The target is a DUF4352 domain-containing protein from Pseudomonadota, possibly a single domain of it.

Target sequence: MTETGSAEGQVVEAVRSGDILTLKVRFKPIVPGKTEMVYSQITQNDYEDSFYVIAGNKKHLLLKDSNDKPLTNPKLVLKTSKDAPIAGAWQGKFPAPPKDITEVSLTIPGVETFDAIKITDR

Starting nanobody, numbered sequentially like the target: EVQLVESGGGQVETGGSLRLSCQASGSVSEIIRMAWFRQRPGKEREFVATILLRTDRLTYGSSVKGRFTISRDNAKSTVYLQMNSLKPEDTAVYYCYAGMPGDASWGQGTQVTVSS

Backbone model:
């Protein structure tokens, strides 16, 4: 659930391929007619403290591109509507955990932590 | 399918307390979350409190934090909202919500009226 309760996130993809774990979340509306700014930018503090995966006893931060930009949505705005099944989507890429780790948790700012996410290997 | 029945609404003086109950029936094993929302006169429905049933993780709306407490009965599919230090702005219809994978249920609501 988001901080304001306008939408609920569902992890729809958790795929490990090579050295990369890709997570995708879709947000289902709870209360229609809302606009929620979950985050408007990613500061250095946000990157370090608010975007991570827990795999076993290890914390993994978002991967970055060659321009030092985190591999995720640079902002997240959700718009709930009576007629739309999806309020928004999020994705992020993380270092792949060791193969013996089959579940992770995901934390992103302004959203309740997703626990017990099962990894699919490809 | 899940059905929700709220109870415990009523009229109370400012500074008073009420306890709301929400009993779930039907496919209750599919419920992953229970929550309370409210709709104040002339306002849109807003979040009040939620409990994630697997972990008992609690989250509160900023206007009620410190005054309201969500809880559940371990033996029953019932959640409670303890409302303390009530204010006139807490006057609303309170709705129970149940979240399931790919689905959701709402109760019909219970009126809470806080008099000055």
């Amino acid at each position: 659930m988001t901080e304001t309760g306008s939408a609920e996130g569902q992890v729809v993809e958790a795929v490990r391929s090579g050295d990369i774990l890709t997570l995708k979340v879709r947000f289902k509306p709870i209360v229609p007619g809302k606009t929620e700014m979950v985050y408007s930018q990613i500061t250095q503090n946000d990157y370090e403290d608010s975007f991570y995966v827990i795999a076993g006893n290890k914390k993994h931060l978002l991967l970055k591109d060659s321009n030092d930009k985190p591999l995720t949505n640079p902002k997240l705005v959700l718009k709930t509507s009576k007629d739309a099944p999806i309020a928004g989507a999020w994705q992020g890429k993380f270092p792949a955990p060791p193969k013996d780790i089959t579940e992770v948790s995901l934390t992103i700012p302004g959203v309740e932590t997703f626990d017990a996410i099962k990894i699919t290997d490809r | 399918e899940v059905q929700l029945v709220e109870s415990g609404g009523g009229q109370v003086e400012t500074g008073g307390s009420l306890r709301l109950s929400c009993q779930a029936s039907g496919s209750v094993s599919e419920i992953i979350r229970m929550a309370w929302f409210r709709q104040r006169p002339g306002k849109e429905r807003e979040f009040v409190a939620t409990i994630l049933l697997r972990t008992d993780r609690l989250t509160y709306g900023s206007s009620v934090k410190g005054r309201f407490t969500i809880s559940r009965d371990n033996a029953k599919s019932t959640v409670y909202l303890q409302m303390n230090s009530l204010k006139p702005e807490d006057t609303a219809v309170y709705y129970c919500y149940a979240g399931m994978p790919g689905d959701a249920s709402w109760g019909q609501g219970t009126q809470v009226t806080v008099s000055s």

All structures and outcomes here are model predictions, untested by experiment.

The first step is P101E, in the binder's CDR3, where the proline has no lasting contact with the target. Introduced into the starting design, P101E produces a large predicted gain in binding. The glutamate finds no lasting partner either, so contacts do not explain the gain, although removing proline's backbone constraint may let the loop settle differently. This variant becomes the current lead.

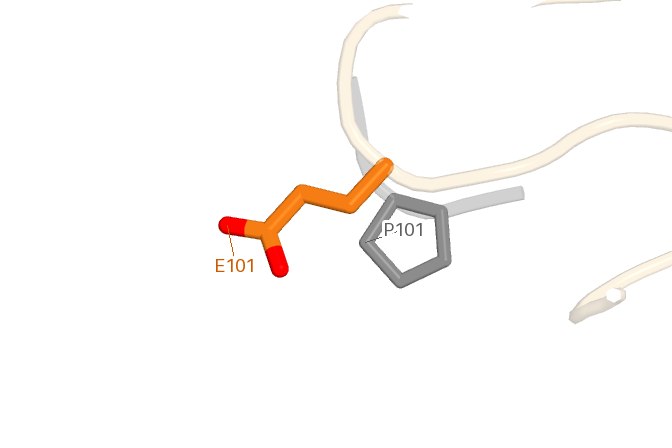
P101E, with the old side chain gray and the new one orange; target residues, blue in the close-ups, are too distant to be drawn here. In every panel, a dashed line is a polar contact in that particular model; the discussion ignores those that don't recur across predictions.

Next comes L52R in CDR2, where the leucine only grazes target E112. On a quick pass through the model, L52R seems to hurt binding. The arginine gains a salt bridge with E112 and a hydrogen bond to the target's T113 backbone, but binder R57 loses its own bond to that backbone and its salt bridge with target D115. The two arginines plausibly compete for one acidic patch. L52 stays.

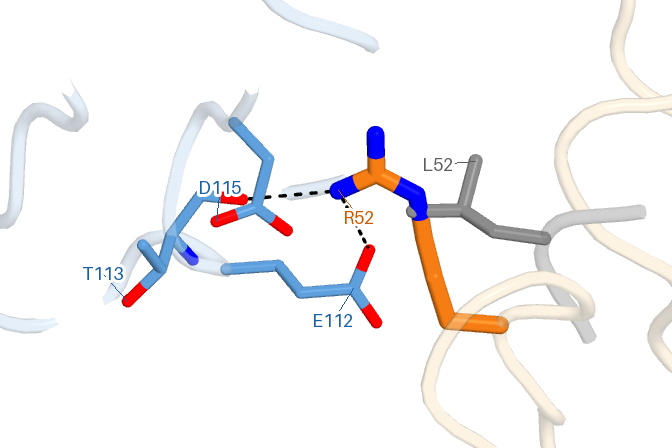
L52R with target E112, T113 and D115.

L52K+G102D+A104S revisits that leucine and alters CDR3, where G102 brushes target Q10 and K28 and A104 has no regular partner. With these in place, the target is predicted to be engaged better than by the current lead. K52 lies against E112 and forms a salt bridge, while binder R57 gives up only its T113 bond. D102 brushes K28, and S104 remains free. Lysine may fit beside R57 more easily than arginine does, but this step cannot apportion credit. All three replacements enter the current lead.

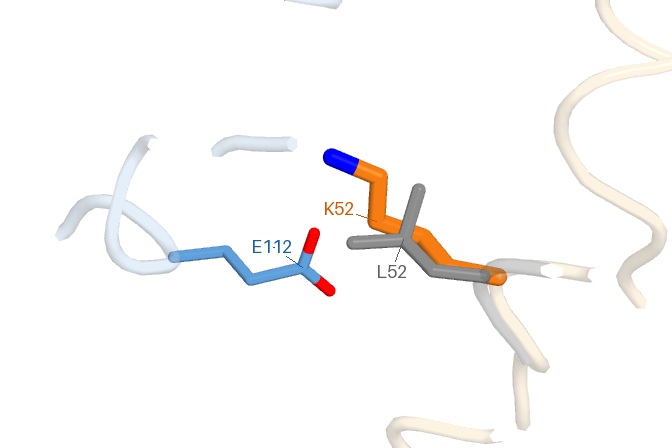
L52K with target E112.

In L53I+L58I+D103S, neither CDR2 leucine holds a contact, and D103 in CDR3 just reaches target K28. Introduced into the current lead, the set produces essentially no net change in predicted binding. None of the new residues keeps hold of the target, suggesting that the light touch at 103 is dispensable. The set is not carried forward.

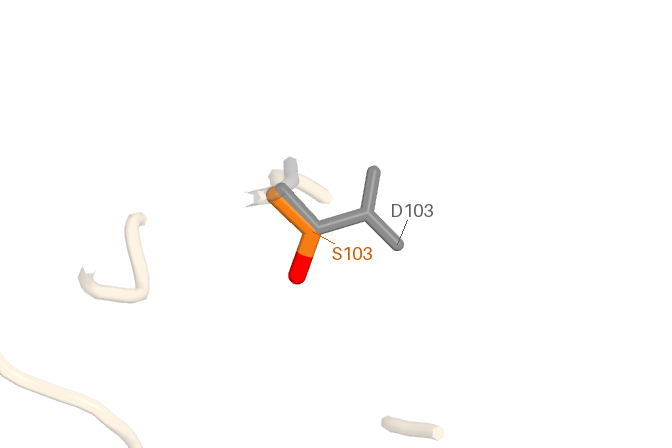
D103S, with no target residue near enough to draw.

M34V+D102G+S104A combines a CDR1 replacement with two CDR3 reversions. Of the old residues, only D102 reaches the target, lightly, at K28. A quick computed comparison suggests that the trio hurts binding. G102 still skims K28, and V34 and A104 have no partners, but binder E101 loses a backbone hydrogen bond that it makes to K28 in the current lead. Binder W106 also parts from target V31. A shift in CDR3 could explain both losses. The current lead stands.

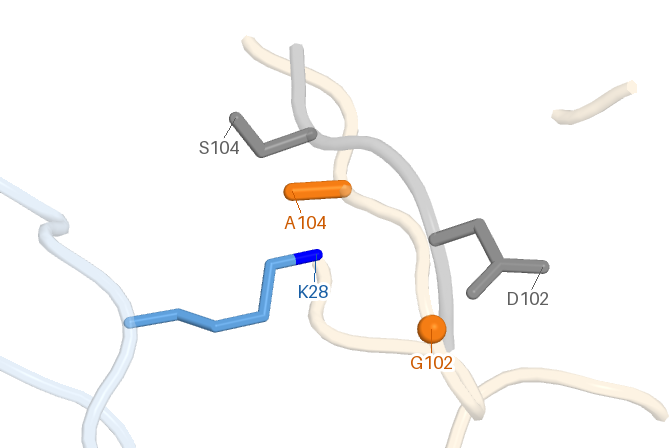
D102G+S104A with target K28.

V28I+K52L+E101K touches all three CDRs. Binder V28 has no regular partner, K52 pairs with target E112, and E101 makes backbone hydrogen bonds with target Q10 and K28. With these replacements in place, the target is modelled as engaged about as well as by the current lead. I28 stays free, and K101 keeps the backbone bonds despite its reversed charge. L52 forfeits the salt bridge, but binder R57 regains its bond to target T113, which may compensate. Nothing is adopted.

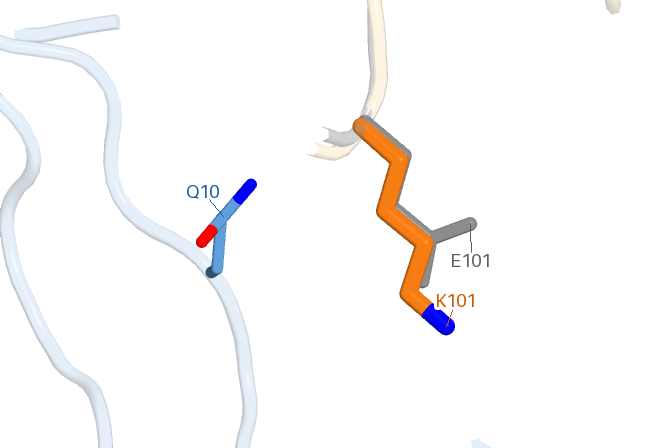
E101K with target Q10.

The next step is R33Y+T50K+Y97I. R33 in CDR1 rests against target M1 and forms salt bridges with E8 and E112, T50 in CDR2 also meets M1, and Y97 in CDR3 lies against target I30. Introduced into the current lead, the combination produces a large predicted loss in binding. Y33 contacts M1 and E8, and K50 takes over the salt bridges, but I97 hardly reaches I30. In the framework, R45 gains contact with target V31, while E44 loses its salt bridge to target K34. Relocating the positive charge apparently cannot make up for the other changes, and the set is dropped.

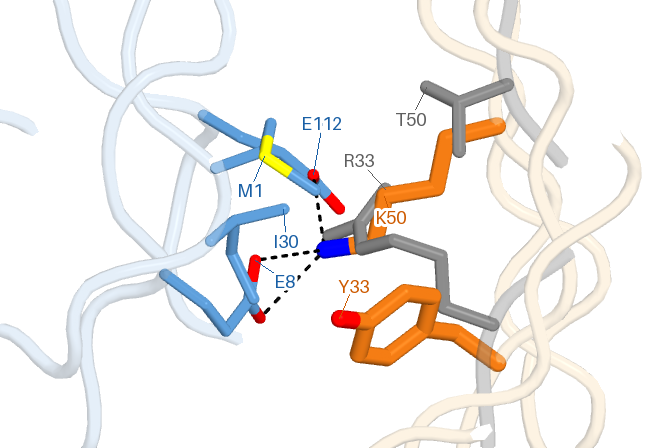
R33Y+T50K with target M1, E8, I30 and E112.

R33N changes only the arginine that spans target M1, E8 and E112. At a first look, the prediction is that it hurts binding badly. The model cannot place this binder reliably, so there are no new contacts to read. Asparagine is short and neutral, and presumably cannot tie the two glutamates together. R33 is kept.

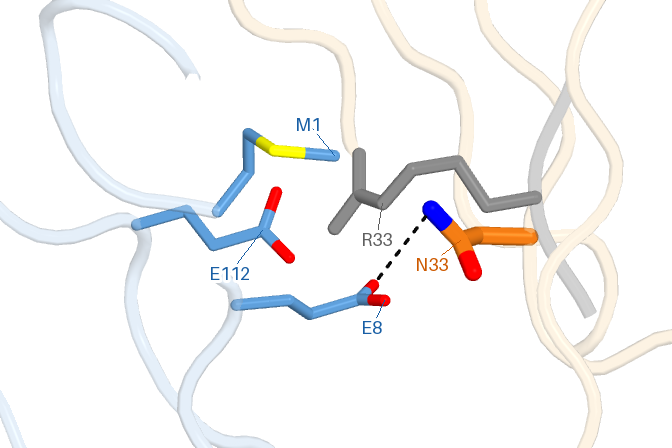
R33N with target M1, E8 and E112.

Y97L exchanges the ring lying against target I30 for a smaller, branched side chain. With Y97L in place, predicted engagement of the target is far worse than with the current lead. Leucine only grazes I30. Binder F47 and T50 lose target M1, and W106 loses V31, despite new contacts of binder R33 with E8 and binder T55 with D115. Hydrophobicity alone seems insufficient: the tyrosine's reach and broad face may seat the surrounding interface. Y97 remains.

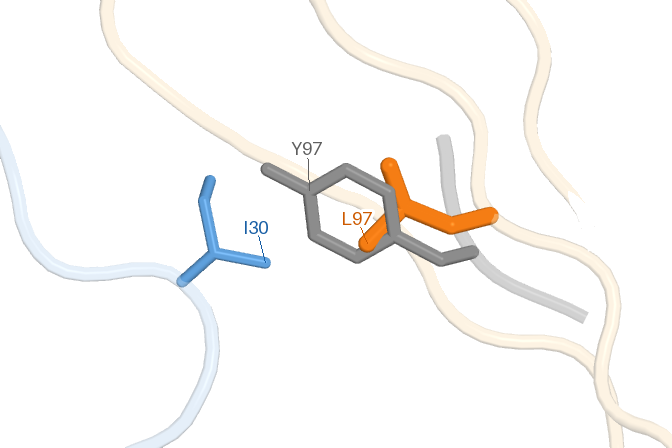
Y97L with target I30.

R33G removes the side chain that contacts target M1 and pairs with E8 and E112. Introduced into the current lead, it produces a steep loss in computed binding. No dependable bound arrangement emerges. Glycine offers neither charge nor packing surface, which probably leaves the glutamates without a shared partner. It is set aside.

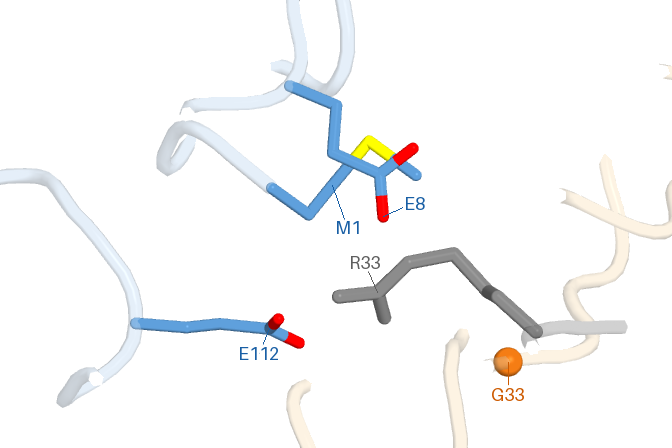
R33G with target M1, E8 and E112.

T50A+K52R+Y97L alters the binder residues that meet target M1, E112 and I30, respectively. A quick pass predicts that it hurts binding severely. The binder's placement is too uncertain to assign contacts. Y97L was very costly alone and could account for the result, so little can be concluded about A50 or R52. The current lead is unchanged.

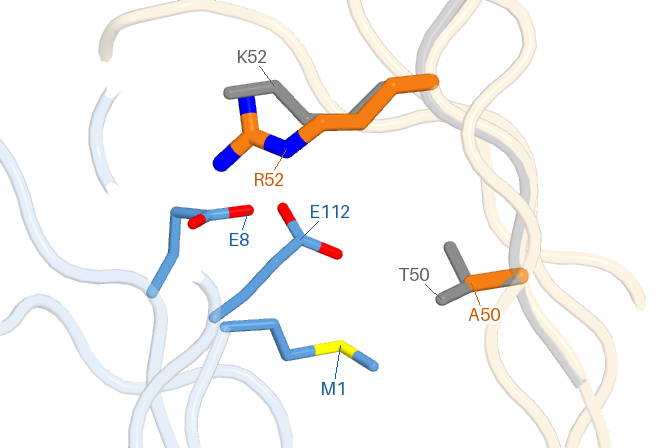
K52R+T50A, laid onto the earlier design's pose, with target M1, E8 and E112.

Y97M+D102N+D103N replaces the tyrosine on target I30 and neutralizes both aspartates that skim target K28. With these in place, the target is expected to be engaged far less well than by the current lead. M97 makes only glancing contact with M1 and I30, N102 still brushes K28, and N103 loses touch. Losing the ring is a likely cause, though weaker attraction to K28 may contribute. None is retained.

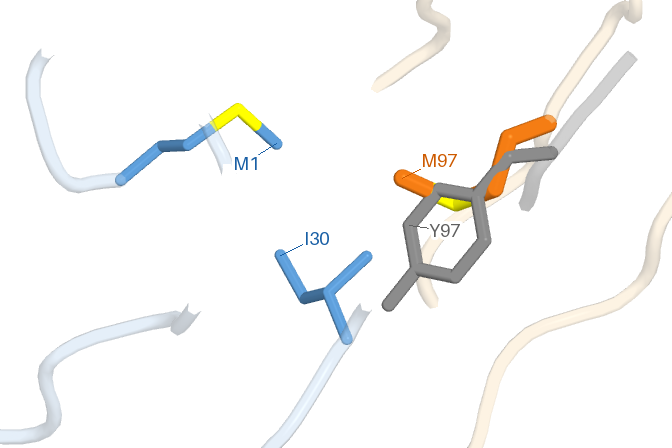
Y97M with target M1 and I30.

R33S+Y97R+D102E changes the binder's link to target M1, E8 and E112, its contact with I30, and its light touch on K28. Introduced into the current lead, it produces a large predicted loss in binding. The model settles on no trustworthy complex. Serine cannot supply the salt bridges, and arginine would bring charge to a hydrophobic spot. Either might suffice, so E102 cannot be judged. The variant is discarded.

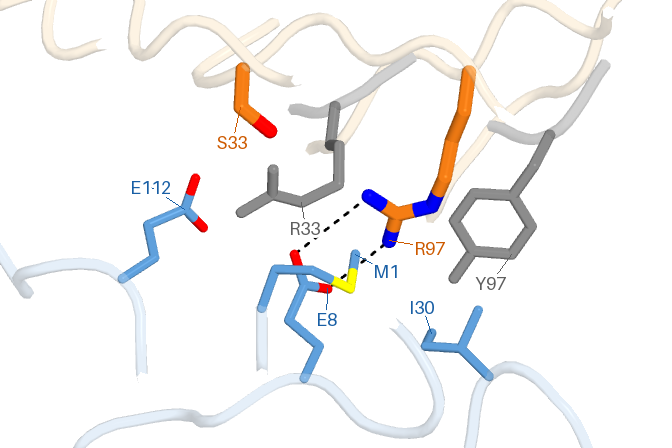
R33S+Y97R with target M1, E8, I30 and E112.

R33Y now comes alone, again replacing the partner of target M1, E8 and E112. In a quick modelled comparison, it seems to hurt binding greatly. The binder has no well-defined position, suggesting that bulk cannot substitute for charge. Y33 did have a defined position alongside T50K+Y97I, perhaps because K50 supplied the salt bridges. The arginine stays.

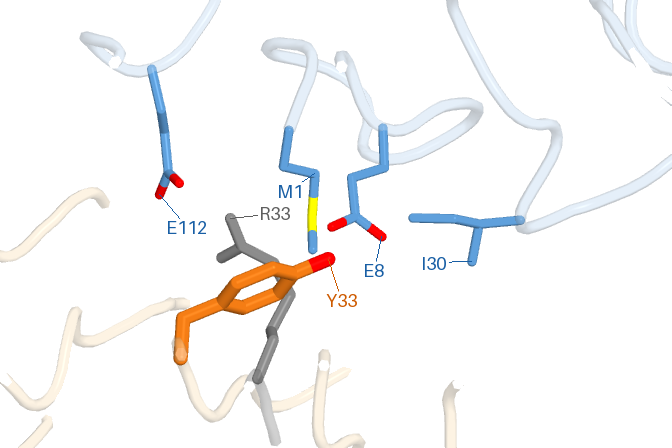
R33Y with target M1, E8, I30 and E112.

E101K+D102G+S104A is confined to CDR3, where E101 bonds through the backbone with target Q10 and K28, D102 skims K28, and S104 has no partner. With this set in place, the target is predicted to be engaged far worse than by the current lead. K101 loses the backbone bonds and merely brushes Q10, G102 skims Q10 and K28, and A104 stays free. Binder W106 loses target V31. K101 was tolerated earlier with D102 and S104 present, so it may depend on those neighbors holding the loop. The set is not kept.

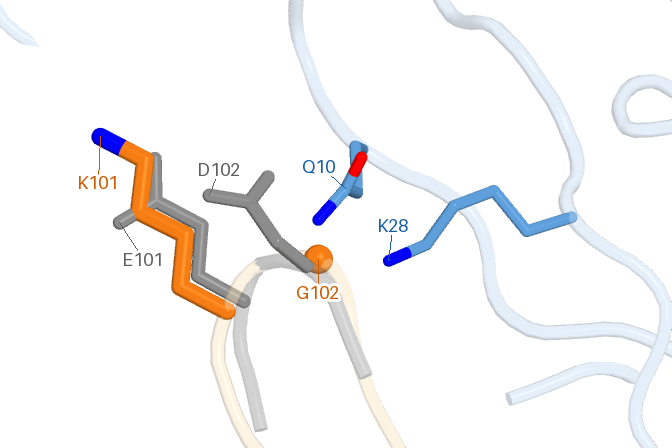
E101K+D102G with target Q10 and K28.

D102G by itself removes the aspartate that lightly touches target K28. Introduced into the current lead, it produces a predicted loss in binding. Glycine still skims K28, but binder E101 loses its backbone bond there and W106 loses target V31. This isolates a contribution from D102, which probably steadies CDR3, whether by being less flexible than glycine or by attracting K28. D102 is retained.

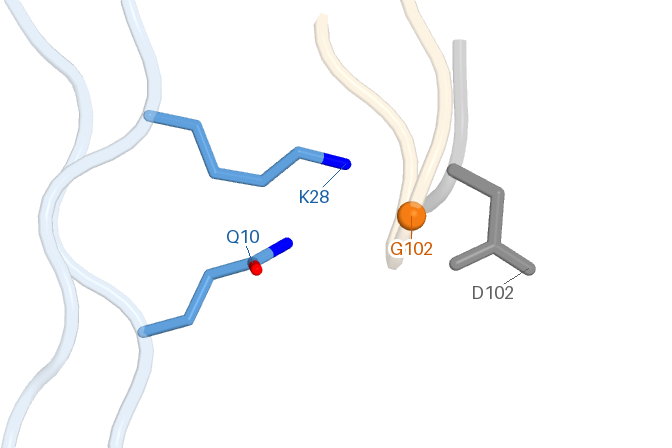
D102G with target Q10 and K28.

The best design overall is the one from the third step, carrying L52K+P101E+G102D+A104S. It is predicted to bind far better than the starting nanobody, with moderate confidence in the modelled interface.

Its sequence: EVQLVESGGGQVETGGSLRLSCQASGSVSEIIRMAWFRQRPGKEREFVATIKLRTDRLTYGSSVKGRFTISRDNAKSTVYLQMNSLKPEDTAVYYCYAGMEDDSSWGQGTQVTVSS

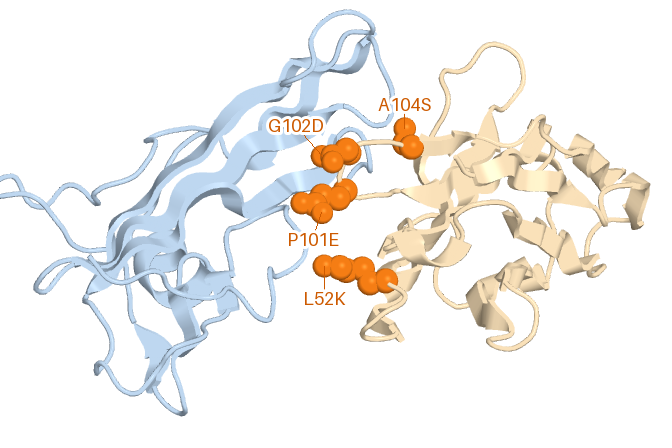
The whole final complex, with the target pale blue, the binder pale orange and side chains that differ from the start as orange spheres.

For this target, the predictions favor a long, positively charged side chain at binder position 33, with arginine reaching target E8 and E112 while resting on M1. They also favor a large aromatic residue at 97, with tyrosine covering target I30. Binder F37 and W106 meet target I30 and V31, F47 and T50 meet M1, and E44 and R45 hold target K34, though none of these was varied alone.

Along the target's acidic E112 and D115, the favored design pairs binder K52 with R57, although K52's own benefit is unproven. In CDR3, the predictions favor glutamate over proline at 101, an intact backbone interaction with target Q10 and K28, and aspartate at 102. Binder positions 28, 53, 58 and 103 appear tolerant of the modest changes tried. The choices to avoid, by these predictions, are a neutral residue at 33, a nonaromatic one at 97, arginine at 52 beside R57, and glycine at 102, especially together with lysine at 101 and alanine at 104.